# Designing an antibody Fv against an Hpt domain

The target was an Hpt domain-containing protein from a Candidatus Aminicenantes bacterium.

Target sequence: MTQGKKSLEPEVIDLPSVLERIGGDETFLQELLKIYLEEFQSKVSELEKAVANQNFSAIQELGHSLKGSSANLSLLELQRVAYSIEMAGREANLGQSQENLKKIKEAFDRLRTYLADCNWWKSSE

Starting Fv, with heavy (HC) and light (LC) chains each numbered sequentially: VH: EVQLVESGGGLVQPGGSLRLSCAASGFTVKNYGMNWVRQAPGKGLEWVANIEQGGDFIYYVDSVRGRFTISRDNAKNSLYLQMNSLRAEDTAVYYCARGELAIDIDGGNFFAYWGQGTLVTVSS VL: DIQMTQSPSTLSASVGDRVTITCRASQSINSYLAWYQQKPRKAPKLLIYKASTLQSGVPSRFSGSGSGTEFTLTISSLQPDDFATYYCQQNYNDIPTFGGGTKVEIK

Predicted complex (target, then binder):
């Protein structure tokens, strides 16, 4: 049985949520996002190695770390996929680990595409 | 000014139900992780439940999973805890607490703002 | 669940004493630890987060240190207002947990 209702909530980033928590400081948000973008690249590289080596403990820890940093920045899709990576690691499920590795890369690309179109992000350069 | 005010505590028999409310002001509830933390008389603090910002993720301490339901009403800027199948060990002061963002973007809940608590007594 | 072990459970001290409270985690929590002060019939008050960062409005006699599995709260010169119960809390994962508390009593 399928629910057909499409969500209207932001899937990439909930800007009102994160901005309220940091006092509306857009410059600070940009700094946090830059840190996130750099750390994501490093952690995904580690995740690729962990999946290739079937290191489920590392998959779980990397998923947990990515979920935490995604949640703190209200990166909703990335948070959901990172949670699925953590669970795949906890359950030692290689198939789900491989599937969610692909999904988190796709979610990251959507974040980068979103940011490329944001005036407040572009002006930080 | 951030304020959290709990209500709905009282005396209830084992197996009964109770609904706690937390009215928030000075901030937008949906933009924060919101939590219930309890303290049994003369005992330490125990985190009970959390609903994360955005509402997609909900967590419970194992002892209440399946019996308690955390929820929120964004229009009323309020947090709720529906407590079913209550047991004597659920007797506690229940606090509403707002989760805070860590500065370095890696971390979970810590609590700068608390209500004053509402007492739940489960006794035959 | 990450278990937090606090010691001592009770500590007797005099005004002016240096007080140290220890908290140990059952696994590494990096620096994701908070300290709270609680007085009878009051809500807890956040003192320190991220192991060593002092919350706004907290007196500088309070300090925190540690990372990984072992953490300390230090009160450099105990004041009358500091007689209270102190709790540590990890916020490393999705299920926060508290230590058992340390009651600081007048000697």

All structures and outcomes here are computed predictions, and none was tested experimentally.

## CDR-H2 and the Gln79 helix

The first design, HC G54N, was predicted to be a far better binder than the start. Glycine had made no steady contact, whereas asparagine rested against the target's Leu76 and hydrogen-bonded to its Gln79. It probably filled an unused spot with a suitably polar group, and this design became the running best.

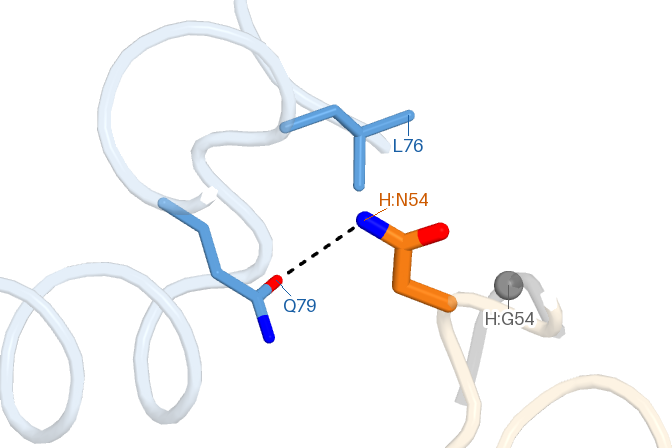
HC G54N beside target Leu76 and Gln79, with the old side chain gray, the new one orange and target residues blue. Only one of the repeated predictions is pictured each time, with dashes for its possible hydrogen bonds; a bond that most other predictions lack is treated as absent in the text.

Adding HC G55I, F57Y and G108P was predicted to give stronger binding, and all three were kept. HC Ile55 lay against target Gln79 and Arg80, which HC Phe57 had previously covered, while HC Tyr57 retained only the contact with target Tyr83. HC Pro108 made no steady contact. The new isoleucine packing may have helped, but no substitution was tested alone.

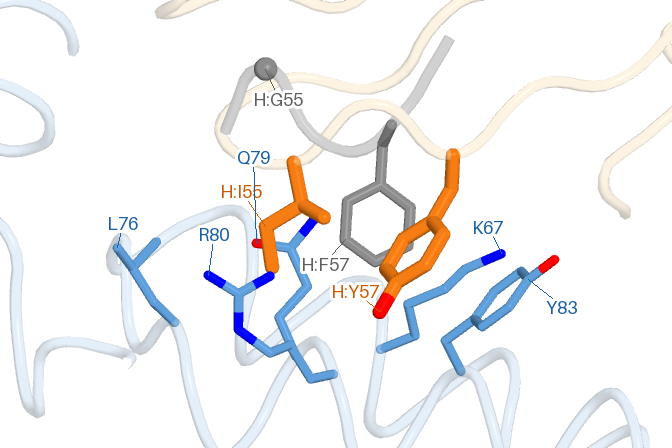
HC F57Y and G55I with target Lys67, Leu76, Gln79, Arg80 and Tyr83.

## CDR-H2 and the surrounding loops

In the model, the HC T28R, E52Y and Y59E variant underperformed the running best by a wide margin. HC Tyr52 replaced a salt bridge to target Lys67 with a hydrogen bond, and HC Glu59 left that lysine for target Arg90. HC Arg28 lost threonine's side-chain hydrogen bond to target Glu20. Poorer pairing with the lysine was one plausible cause.

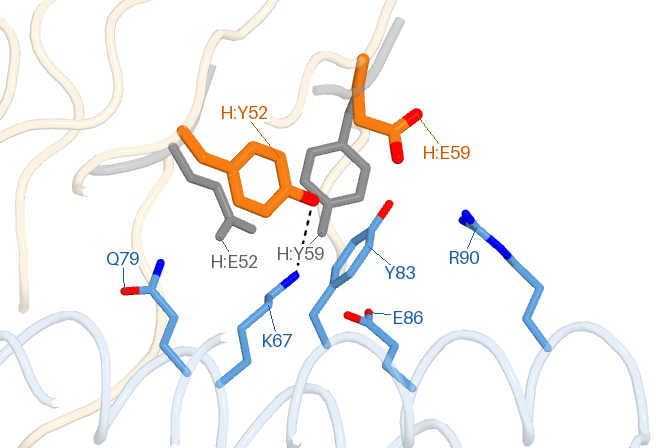
HC E52Y and Y59E near target Lys67, Tyr83 and Arg90.

Next came HC K30Y, I55E and L101E, and a large predicted impairment followed. HC Glu55 gained a salt bridge to target Arg80 but no longer lay against Gln79. HC Glu101 gave up leucine's packing on target Arg21 and Asn72, and HC Tyr30 only grazed the surface. The new charge pair apparently could not offset the losses.

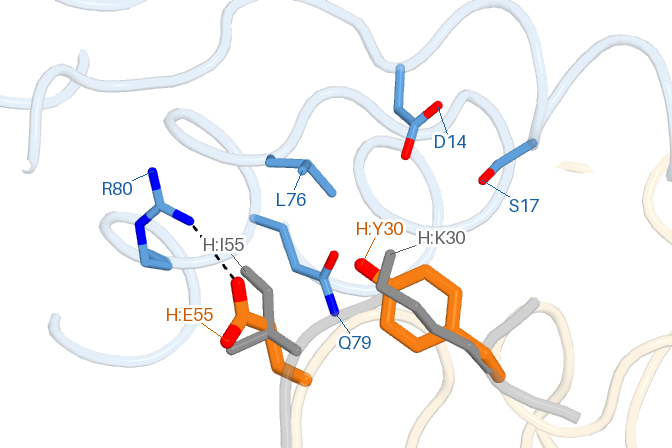
HC I55E and K30Y near target Asp14, Ser17, Gln79 and Arg80.

For HC Y57R alone, the computed binding was much weaker than that of the running best. Arginine still touched target Tyr83, though HC Ile105 lost its backbone hydrogen bond to target Asn72. A positive charge may be unwelcome near the target's Lys67 and Arg80.

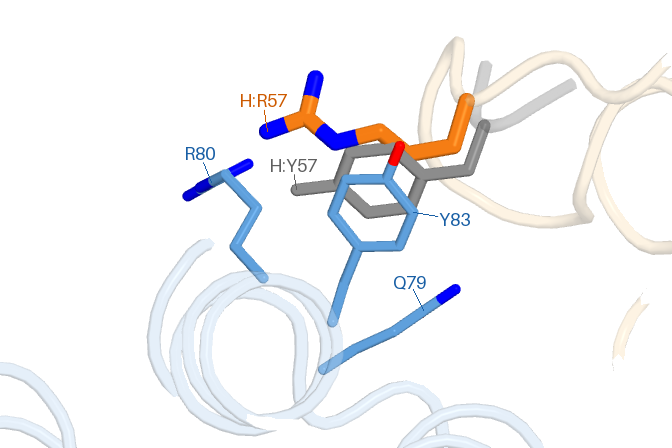
HC Y57R with target Gln79, Arg80 and Tyr83.

With HC N54L, affinity was expected to fall. In the running best, asparagine hydrogen-bonded to target Ser17, Gln79 and the Ala71 backbone. Leucine, similar in size, nestled against target Ser17, Ser74 and Leu76 but could form none of those bonds. Filling this spot therefore seemed less useful without the polar amide.

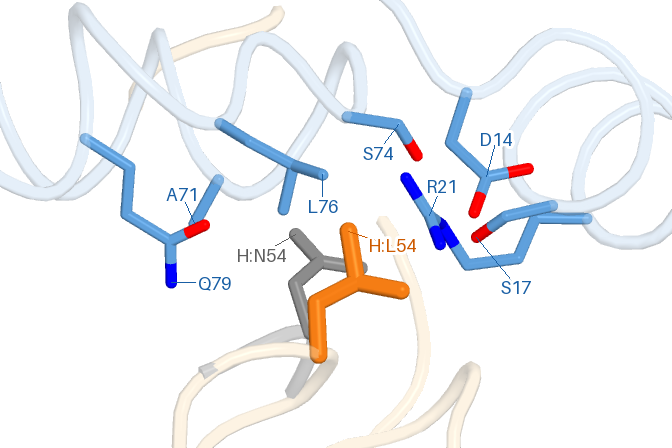
HC N54L among target Ser17, Ala71, Ser74, Leu76 and Gln79.

Combining HC F27N and Y57T with LC D94N was predicted to make a worse binder. LC Asn94 swapped an unfavorable like charge near target Glu86 for a hydrogen bond, but forfeited the salt bridge to target Lys67. HC Thr57 stayed against target Tyr83 and bonded to Gln79. HC position 27 remained peripheral, while neighboring HC Thr28 lost its bonds to target Glu20.

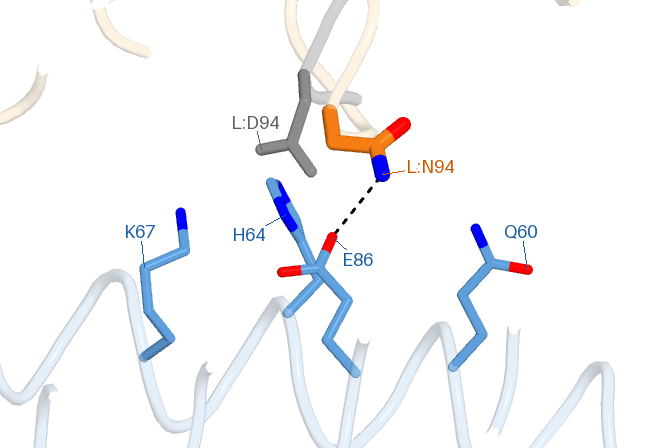
LC D94N with target His64, Lys67 and Glu86.

## CDR-H3 and the Ser65 helix

HC E52H, Y57F and D106P together were expected to make binding much weaker. HC His52 scarcely reached target Lys67, and HC Pro106 replaced a salt bridge to target Lys43 and a hydrogen bond to Ser65 with simple packing. HC Phe57, the starting residue, contacted target Arg80 and Tyr83, so removing the two acids seemed the likelier problem.

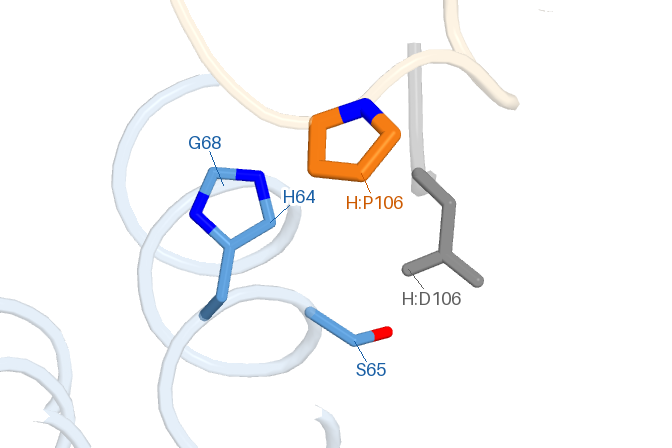
HC D106P near target His64, Ser65 and Gly68, with the old binder laid onto the new pose.

The HC L101Y, I105L and G107R variant was predicted to outperform the running best, and it took over that role. HC Tyr101 kept the packing on target Arg21 and Asn72 and extended it to Ile22. Where glycine had offered little, HC Arg107 formed a salt bridge with target Glu61 and bonded to and lay against His64. HC Leu105 kept the backbone bond to target Asn72 but lost isoleucine's hydrophobic contacts, a loss the longer reach of the other two may have outweighed.

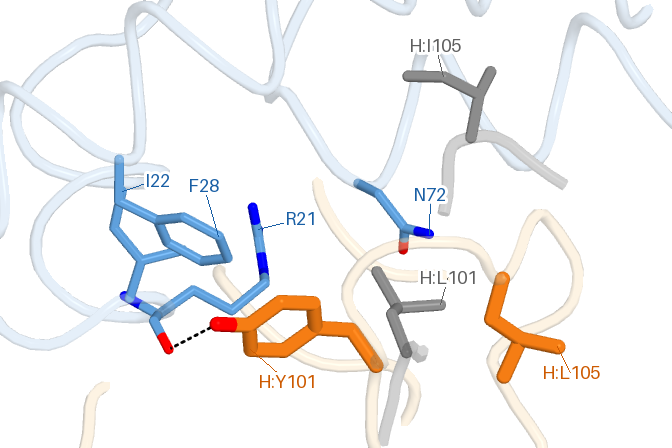
HC I105L and L101Y with target Arg21, Ile22, Phe28 and Asn72, the old binder laid onto the new pose.

## CDR-H1 and the CDR3 loops

The binder was then changed by HC V29F, and modelled binding suffered greatly. Neither residue made steady contact with the target, yet HC Thr28 lost its bonds to target Glu20, and HC Tyr32 came away from target Arg21. The bulkier ring may have distorted CDR-H1 from within.

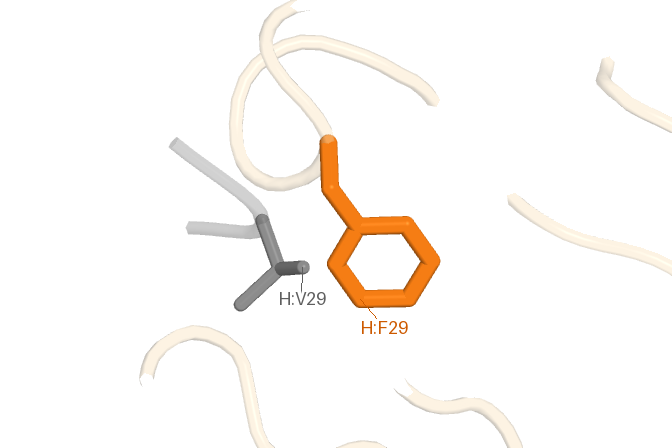
HC V29F, with no target residue close enough to be drawn.

For HC Y57R and D106A with LC N93S, the prediction was greatly weakened binding. The model could not place this Fv confidently, so its new contacts were unknown. HC Asp106 had engaged target Ser65 and Ser69, while LC Asn93 had only brushed target His64. HC Y57R had already fared badly alone, so the alanine could not be singled out.

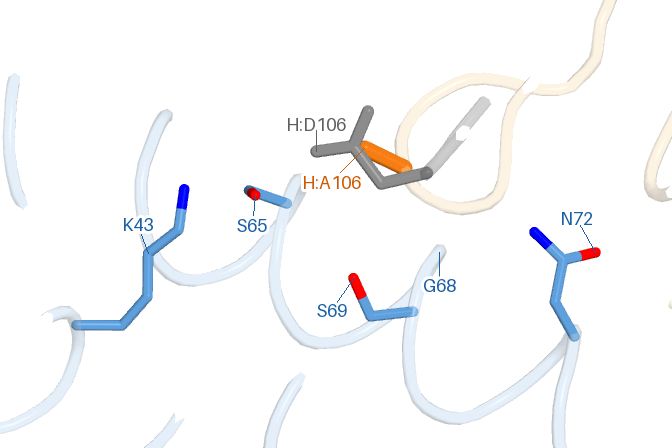
HC D106A with target Lys43, Ser65, Gly68, Ser69 and Asn72.

With HC K30R, affinity was expected to hold about steady, and the substitution was not kept. Lysine had made no lasting contact, while arginine formed a salt bridge to target Asp14. Charge pairs at an interface's edge often add little, because water competes for both partners.

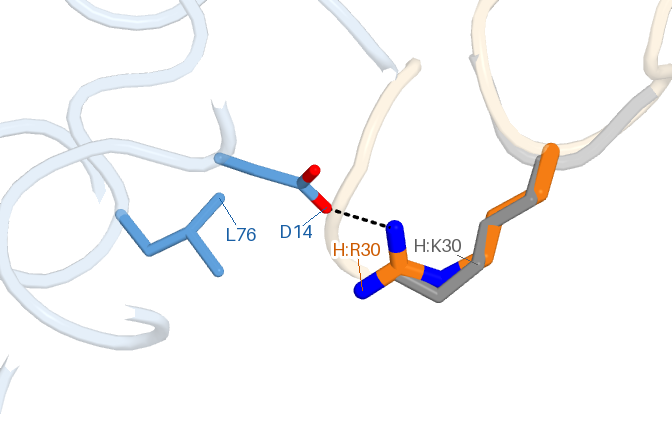
HC K30R near target Asp14 and Leu76.

HC Y59L and R107F with LC Y92V were predicted to give a far worse binder. HC Leu59 lost the hydrogen bond to target Lys67, HC Phe107 left target Glu61 and His64 for Gly68, and LC Val92 lost tyrosine's bonds to that same Glu61 and His64. HC Leu105 gained hydrophobic packing, but this polar patch seemed poorly served by nonpolar side chains.

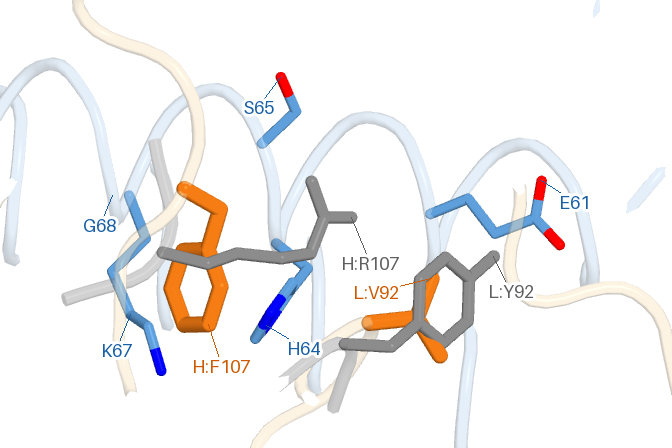
HC R107F and LC Y92V with target Glu61, His64 and Gly68.

The effect of HC Y101N and A102G with LC D94Y was predicted to be weaker binding. HC Asn101 and the HC Gly102 backbone both bonded to target Asn72, but the ring's packing on target Arg21 and Ile22 disappeared. LC Tyr94 made only glancing contacts, losing the salt bridge to target Lys67. Either loss could have mattered.

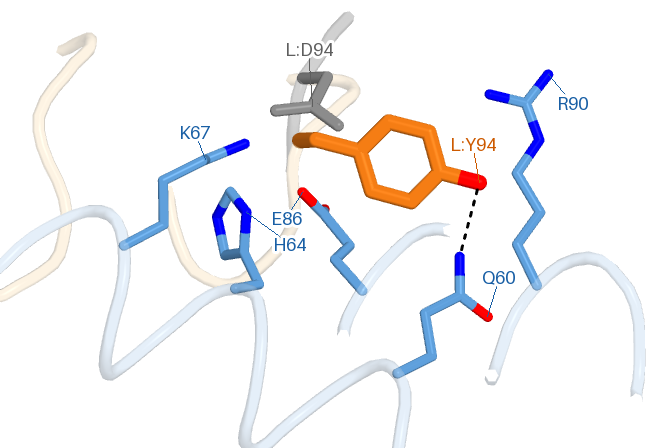
LC D94Y near target His64, Lys67, Glu86 and Arg90.

## The whole interface

The best design overall was the ninth, carrying HC G54N, G55I, F57Y, L101Y, I105L, G107R and G108P. It was predicted to bind far better than the start, with a confidently modelled interface.

Final sequence: VH: EVQLVESGGGLVQPGGSLRLSCAASGFTVKNYGMNWVRQAPGKGLEWVANIEQNIDYIYYVDSVRGRFTISRDNAKNSLYLQMNSLRAEDTAVYYCARGEYAIDLDRPNFFAYWGQGTLVTVSS VL: DIQMTQSPSTLSASVGDRVTITCRASQSINSYLAWYQQKPRKAPKLLIYKASTLQSGVPSRFSGSGSGTEFTLTISSLQPDDFATYYCQQNYNDIPTFGGGTKVEIK

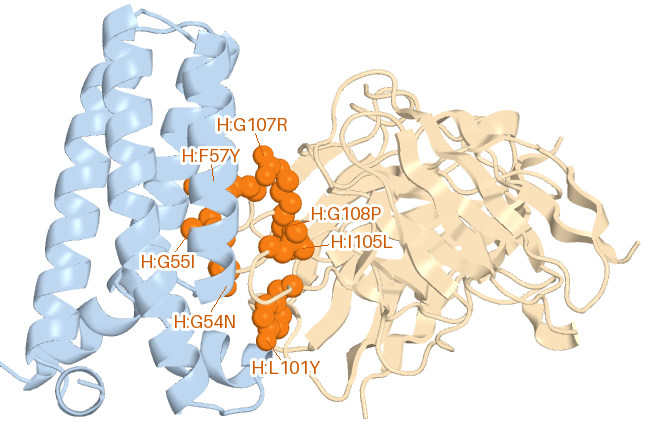
The final complex, with the target pale blue, the binder pale orange and side chains that differ from the start as orange spheres.

The predictions favored polar partners for this target's polar patches. The clearest case was asparagine at HC 54, bonding to target Gln79 and the Ala71 backbone. Combined substitutions also pointed to HC Glu52, HC Tyr59 and LC Asp94 around target Lys67, HC Asp106 at target Ser65, and HC Arg107 with LC Tyr92 at target Glu61 and His64.

Elsewhere, the favored designs relied on packing: isoleucine at HC 55 against target Gln79 and Arg80, an aromatic ring at HC 57 against target Tyr83, and tyrosine at HC 101 over target Arg21 and Ile22. They also preserved HC Thr28's bonds to target Glu20. The predictions argued against leucine at HC 54, arginine at HC 57, phenylalanine at HC 29, and combinations that removed the acids facing target Lys67.